The starting design was a 120-residue nanobody against a cyclophilin TM1367-like domain-containing protein from a Thermoprotei archaeon. All structures and binding outcomes described here were computed, and none was measured in an experiment.

Target sequence: MVESFISIAFYHKDEEIARGYLRRSIAPLTITKIIDNMPIQGRIFFLGNIAYVILDKTFPPENSVRELKEGDIFYWPLGKGFGIALKTHIFRYKVNLLGKITEGLERIAQLKKGSLITIVKTERLSENS

Starting nanobody: QVQLQESGGGLVQAGGSLRLSCAASGSTIRGYDVGWYRQAPGKQRELVAAITSFGSANYANSVKGRFTISRDNAANTVYLQMNSLKPEDTAVYYCNVQRNTPTGGTYSYWGQGTQVTVSS

Structure prediction before any mutation:
């Protein structure tokens, strides 16, 4: 069994505003392609209880769910969005659950619509040897 | 570039307390995650405590409840309060600061270390 957590960070104006992880085991094809395209830069938009960046690639449904919990990171196939649930949210259509925000969710929620953010794969201190 | 200098180590009897400091210069540590590591003779360096740039702390199981990491970004300094010290805590203690960049790179800087010796 291989459980792989990939650390990611969110930057606005070169400042880290949030971080989280992607859990490869739950959407391995989607996550692999997203990581391969990092750093991802895009403008953030808001719709109800979600924040998202539009990706220039699409991915099919993969181990999809309808209910997201606060802080969940997901891929929204219909919207081509890399997204974060700011609060518990139920979609009409299923989305690919990818991971979780661990710090800074409120700072994401406070961004102005259209703010340019950069999302990158990172390393954690526990991986520094 | 960040330079780190640990201080506050020394000889202390079991059950005693020490407070380690890690003073940074060259750049602010705001935006860095900070870790305290220790290395005993003949052993691998191990993470003891870490505090993120967001202020969340975590600890190795062997020190939970006894050690407290804290940071003062205005003073550009990080602390490790070590209480209820045991002979097993004897080691050189190192501080480390680490941050990732928006381009995917990583900066990591180490101090020179400070000796902590706990006698029975």
């Amino acid at each position: 069994m291989v459980e792989s957590f990939i650390s990611i960070a969110f930057y606005h104006k070169d400042e880290e505003i949030a971080r989280g992880y992607l859990r490869r085991s739950i959407a391995p094809l989607t996550i692999t392609k997203i990581i391969d395209n990092m750093p991802i830069q895009g403008r953030i938009f808001f719709l109800g209880n979600i924040a998202y960046v539009i990706l220039d690639k699409t991915f099919p449904p993969e181990n999809s769910v309808r209910e997201l919990k606060e802080g969940d990171i997901f891929y929204w196939p219909l919207g081509k969005g890399f997204g974060i649930a700011l609060k518990t949210h139920i979609f009409r259509y299923k989305v690919n659950l990818l991971g979780k925000i661990t710090e800074g969710l409120e700072r994401i929620a406070q961004l102005k619509k259209g703010s340019l953010i950069t999302i990158v794969k990172t390393e954690r201190l526990s991986e520094n040897s | 570039q960040v330079q780190l200098q640990e201080s506050g180590g020394g000889l202390v009897q079991a059950g005693g307390s020490l407070r380690l400091s890690c003073a940074a210069s060259g750049s602010t540590i705001r935006g860095y995650d900070v870790g305290w590591y220790r290395q005993a003779p003949g052993k691998q360096r191990e993470l003891v405590a870490a505090i993120t740039s967001f202020g969340s702390a975590n600890y190795a199981n062997s020190v939970k409840g006894r050690f407290t990491i804290s940071r003062d970004n205005a003073a550009n300094t990080v602390y490790l309060q070590m209480n209820s010290l045991k002979p097993e805590d004897t080691a050189v203690y190192y501080c480390n600061v680490q941050r990732n960049t928006p381009t995917g790179g990583t900066y990591s800087y180490w101090g020179q270390g400070t000796q902590v010796t706990v006698s029975s």

Residues are numbered sequentially along each chain, not by an antibody scheme. In CDR1, binder D33 formed a salt bridge with target R19 and lay against L125. In CDR2, binder F54 covered target residues E16 to R19, E103 and G104, while binder T52 and S56 hydrogen-bonded to E103. In CDR3, binder N100 met target Y11, T122 and E123, and binder P102 rested on target Y11 and D14. Every change was made in the nanobody, each variant being built on the best design so far, called the template.

## Variant 1: G31K and S56A

G31 had no stable contact with the target, while S56 hydrogen-bonded to target E103. Together, G31K and S56A had no appreciable effect on predicted binding, and the template stayed. K31 found no lasting partner and A56 only grazed E103. The serine's hydrogen bond seemed dispensable, unless the lysine masked its loss.

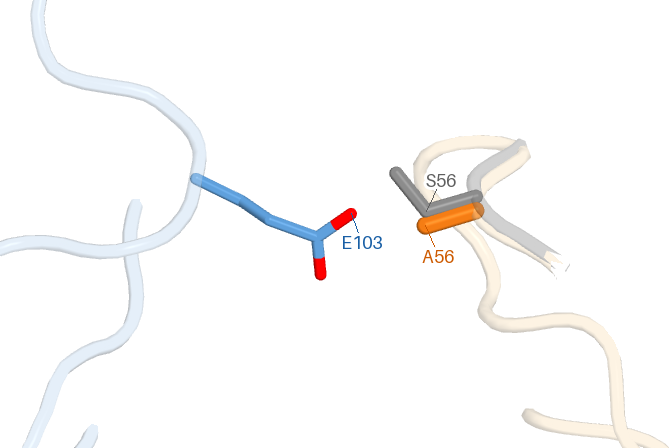
S56A beside target E103, with the old side chain in gray, the new one in orange and the target in blue. Here and below, any dashes link polar atoms that lie close in one sampled model; the description keeps to bonds found in a majority of the models.

## Variant 2: D33V

D33V replaced the aspartate that paired with target R19 and touched L125. Following the change, the complex was predicted to be far less stable. No reliable pose emerged, but valine cannot form a salt bridge, so losing the pairing with R19 was the likely cause.

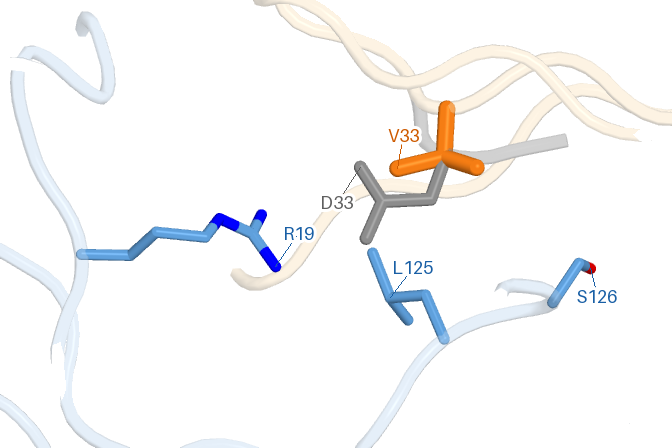
D33V with target R19, L125 and S126.

## Variant 3: F54Y and N100D

F54Y added a hydroxyl to the ring lying across target E16 to R19, and N100D put a charge beside target Y11, T122 and E123. The computed verdict was strongly unfavorable. The nanobody could not be placed with confidence. A crowded hydroxyl or a carboxylate near E123 could each have been responsible.

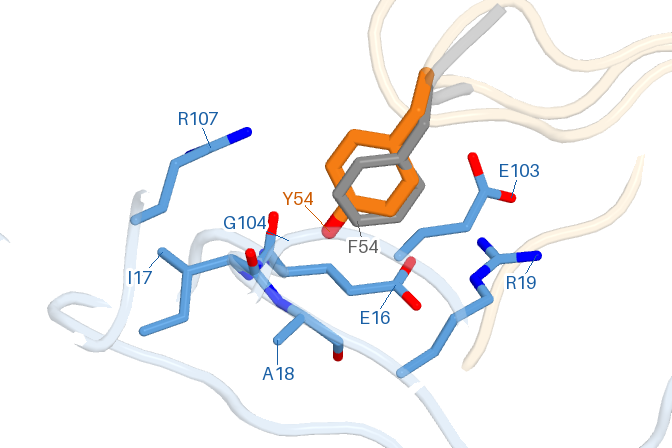
F54Y laid onto the earlier design's pose, with target E16 to R19, E103, G104 and R107.

## Variant 4: S56L

S56L exchanged the serine bonded to target E103 for a larger, nonpolar residue. Relative to the template, the variant was predicted to bind worse. L56 leaned on E103 without a hydrogen bond. Since alanine had been tolerated in variant 1, bulk against the glutamate was a likelier cause than the missing bond alone.

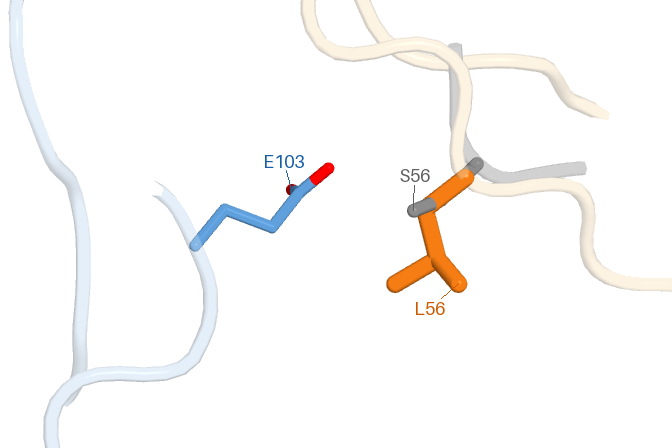
S56L next to target E103.

## Variant 5: S53V

S53, in CDR2, made only glancing contact with target E16 and R19. S53V gave a better predicted binder and became the template. V53 touched the same residues just as lightly, so the contacts did not explain the gain. The branched side chain may have steadied the loop next to binder F54.

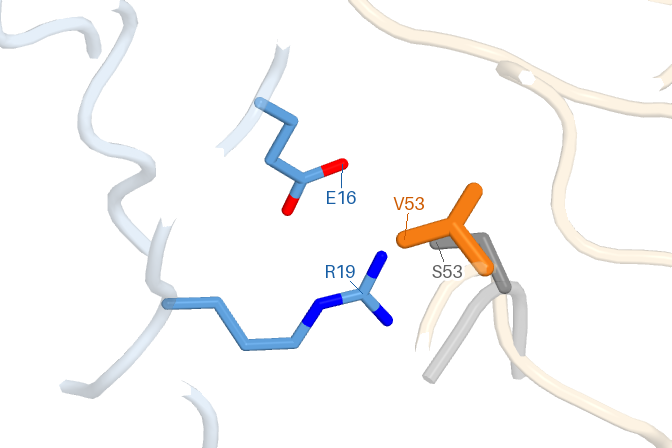
S53V with target E16 and R19.

## Variant 6: F54D

F54D removed the ring that, in this template, covered target E16 to R19, E103, G104 and R107. In the modelled complex, the variant bound far less favorably than the template. It had no dependable pose. Aspartate probably gave up a broad packing surface while bringing negative charge close to E16 and E103.

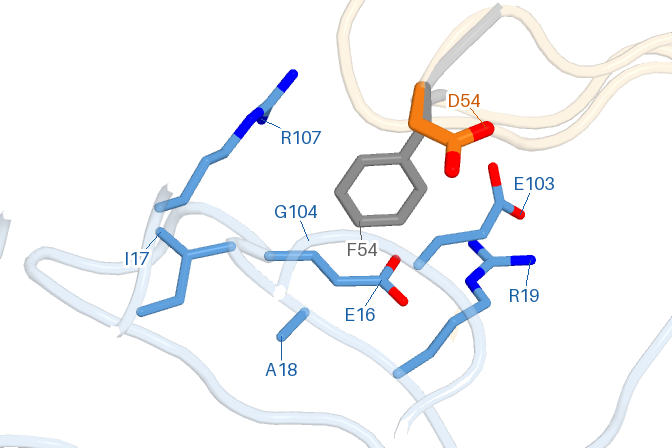
F54D laid onto the earlier design's pose, among target E16 to R19, E103, G104 and R107.

## Variant 7: N100P and T101L

N100 hydrogen-bonded through its backbone to target Y11, touched T122 and bonded to the backbone of E123, while T101 grazed target Y11 and V120. N100P with T101L weakened predicted binding. P100 kept the Y11 bond and sat against target A9, Y11 and T122, but lost the E123 bond, and L101 remained peripheral. Binder P102 left target D14, and binder D33 came near the like-charged target E16. These costs may have outweighed new contacts with target R19 and L125.

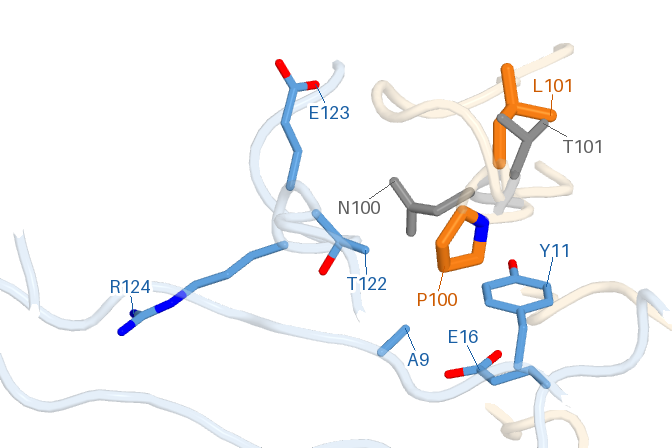
N100P and T101L with target A9, Y11, E16 and T122 to R124.

## Variant 8: G31K and N100P

G31K added a side chain where there was no steady contact, and N100P again replaced the asparagine at target Y11, T122 and E123. Following these changes, the modelled complex was about equally stable, and neither was kept. K31 formed salt bridges with target D14 and E15, while P100 retained the Y11 bond and reached R124. The new charge pairs may have offset a cost of proline.

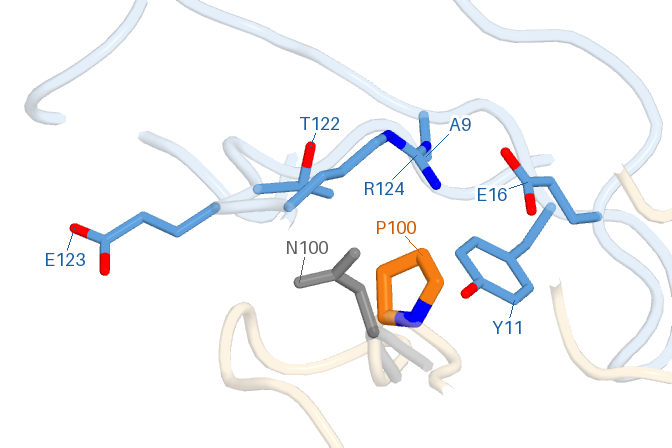
N100P with target A9, Y11, E16 and T122 to R124.

## Variant 9: N100D and T103A

N100D altered the residue bonded to the backbone of target E123, and T103A shortened a binder residue that brushed target P39. The prediction was strongly unfavorable. D100 held on to target Y11 and T122 but lost the E123 bond, A103 made no lasting contact, and binder P102 left target D14. Aspartate lacks the amide's hydrogen-bond donor and had also featured in variant 3, making it the likelier cause, though it was never tested alone.

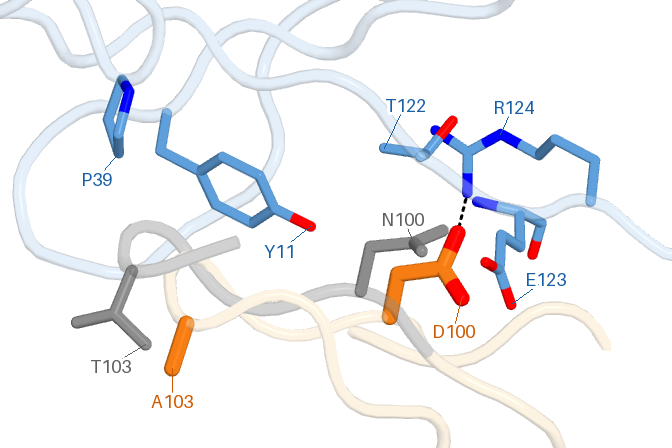
N100D and T103A with target Y11, P39 and T122 to R124.

## Variant 10: S56K and T103I

S56K replaced the hydroxyl bonded to target E103, and T103I enlarged the binder residue at the edge of target P39. Against the template, the variant was expected to bind worse. K56 lay along E103 without forming a salt bridge, and I103 still scarcely reached P39. The contacts pointed to position 56, but the pair could not establish that.

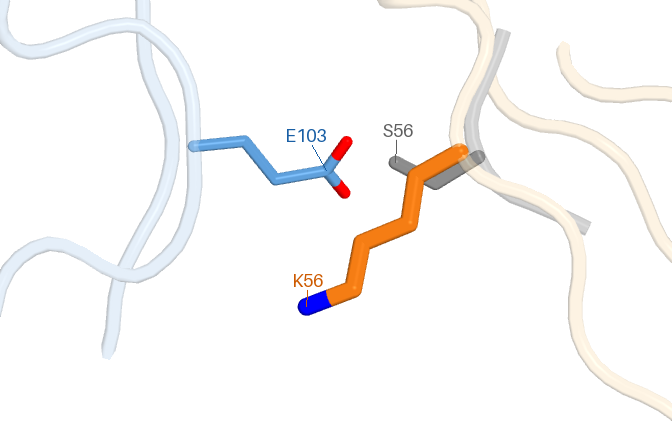
S56K beside target E103.

## Variant 11: D33W and P102K

D33 paired with target R19 and touched L125, while P102 rested on target Y11, D14 and T118. D33W with P102K gave a far poorer predicted binder, for which no trustworthy pose was found. Losing the salt bridge could have sufficed, as variant 2 suggested, so the effect of the lysine remained unknown.

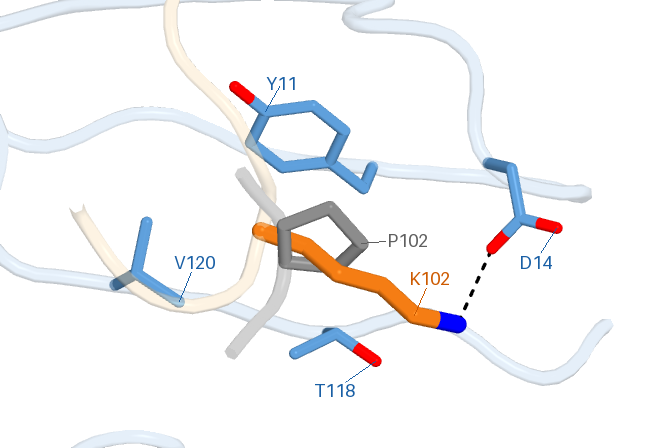
P102K with target Y11, D14, T118 and V120.

## Variant 12: S56K

S56K, this time alone, replaced the serine that hydrogen-bonded to target E103. In the computed complex, the variant bound less favorably than the template. K56 again touched E103 without a salt bridge, so an opposite charge nearby was not enough. As with leucine, the side chain was probably too large for the site.

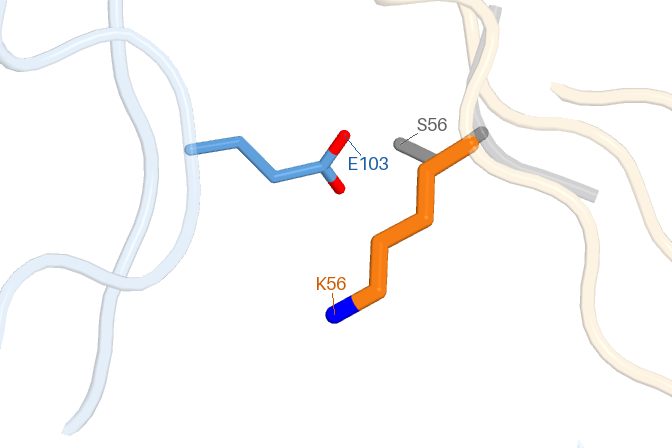
S56K and target E103.

## Variant 13: D33Y and T106H

D33 bridged to target R19 and touched L125, and T106 in CDR3 skimmed target E123. D33Y with T106H greatly weakened predicted binding. Y33 hydrogen-bonded to target E16 and R19 and still met L125, which H106 also grazed. Extra neutral contacts apparently could not replace the charge pair, although the histidine may have shared the blame.

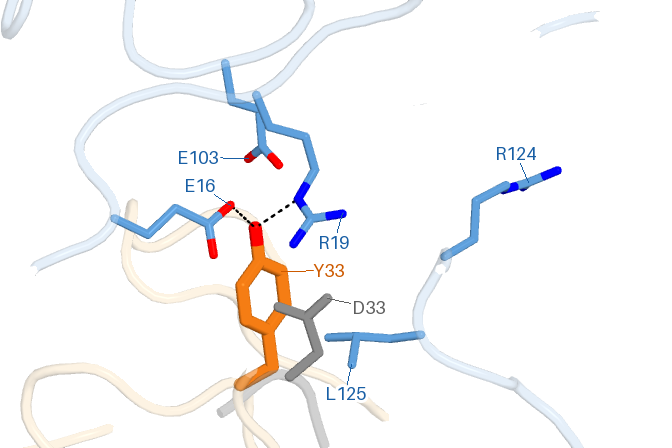
D33Y with target E16, R19, E103, R124 and L125.

## Variant 14: G31K and T101L

G31 had no regular partner, and T101 lightly touched target Y11 and V120. Following G31K and T101L, the complex was predicted to be more stable, and both entered the template. K31 formed a salt bridge with target E15, while L101 stayed marginal. Binder T52 gained contact with target R19, and binder P102 lost target D14. The salt bridge was a plausible source of the gain, but neither change was isolated.

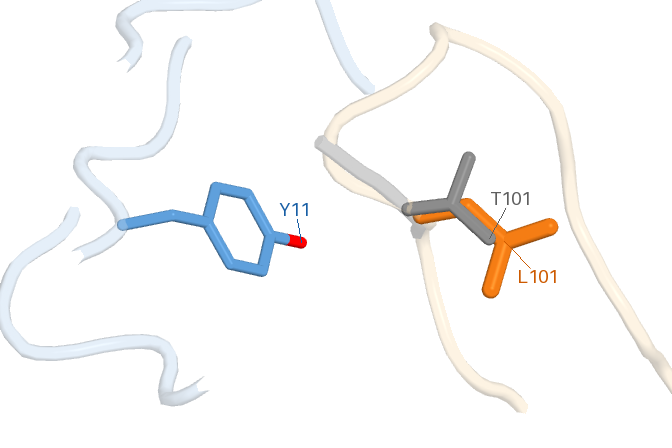
T101L near target Y11.

## Variant 15: K31N and V53R

K31N removed the lysine paired with target E15, and V53R replaced the valine that brushed target E16 and R19. The computed effect was strongly unfavorable. N31 hardly reached E15. R53 took over that salt bridge and bonded to the backbone of E16, but came close to target R107. Repulsion there, loss of the lysine or loss of the valine could each have contributed.

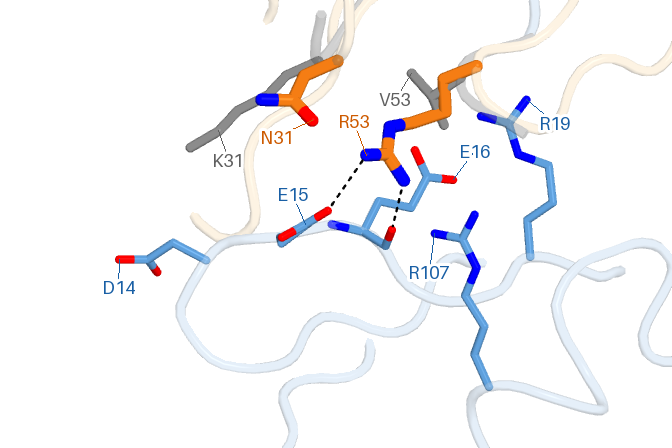
V53R and K31N with target D14, E15, E16, R19 and R107.

## Variant 16: D33Y and L101F

D33 now bridged to both target R19 and R124 and touched L125, while L101 grazed target Y11 and V120. Relative to the template, D33Y with L101F was predicted to bind far worse. The pose was too uncertain to give contacts. The result matched every other loss of D33 and so said little about phenylalanine.

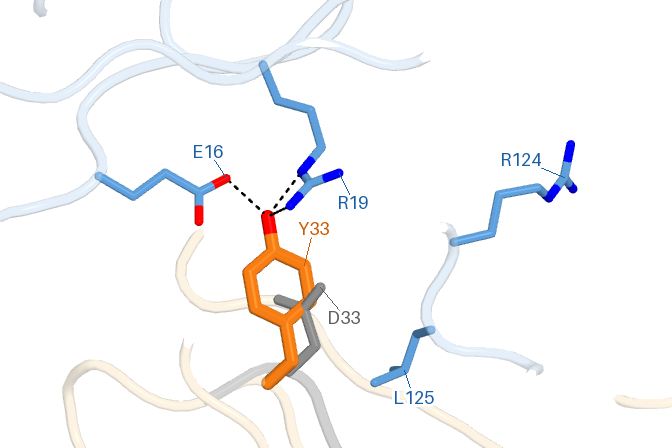
D33Y with target E16, R19, R124 and L125.

## Variant 17: V34A and N100P

V34 in CDR1 just reached target L125, and N100 still engaged target Y11, T122 and E123. V34A with N100P gave a better predicted binder, and both were kept. A34 had no persistent contact, while P100 preserved the Y11 bond and lay against target T122 and R124. Binder Q98 met R124 and moved its hydrogen bond from the backbone of target E123 to that of L125, and binder R99 bonded to the backbone of target D14. Earlier proline variants had brought no gain, so the smaller A34, or having K31 and L101 together, may have helped the loop settle.

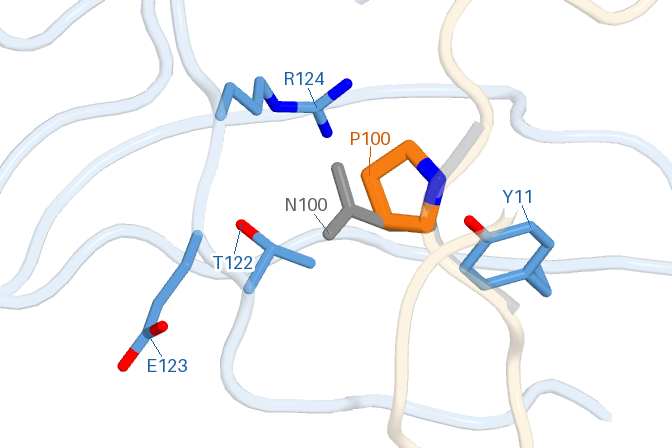
N100P with target Y11, T122, E123 and R124.

## The resulting design and what the target favored

Variant 17 was the best design overall and was predicted to bind far better than the start. It carried G31K, V34A, S53V, N100P and T101L, and its interface was modelled with confidence.

Final nanobody: QVQLQESGGGLVQAGGSLRLSCAASGSTIRKYDAGWYRQAPGKQRELVAAITVFGSANYANSVKGRFTISRDNAANTVYLQMNSLKPEDTAVYYCNVQRPLPTGGTYSYWGQGTQVTVSS

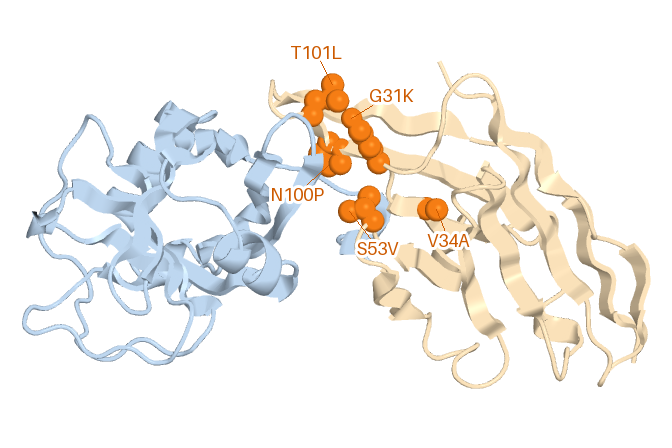
The whole final complex, with the target in pale blue, the binder in pale orange and the side chains that differ from the start as orange spheres.

The predictions favored keeping two binder anchors: an aspartate at 33, paired with target R19 and R124, and a phenylalanine at 54, spread over target E16 to R19, E103, G104 and R107. Around them, positive side chains suited the target's acidic D14 and E15, which binder R30, K31 and R99 engaged between them. CDR3 held target Y11 through the backbone at position 100 and the ring of P102, while binder Q98 and framework W110 and L47 lay along target R124 to S126.

Valine at 53 was the only change shown to improve predicted binding by itself. The others were favored in pairs, and proline at 100 in only one setting, so they are best carried over together. The predictions argued against long side chains at 56, aspartate at 54 or 100, and any of the tested replacements for D33, even one that added hydrogen bonds.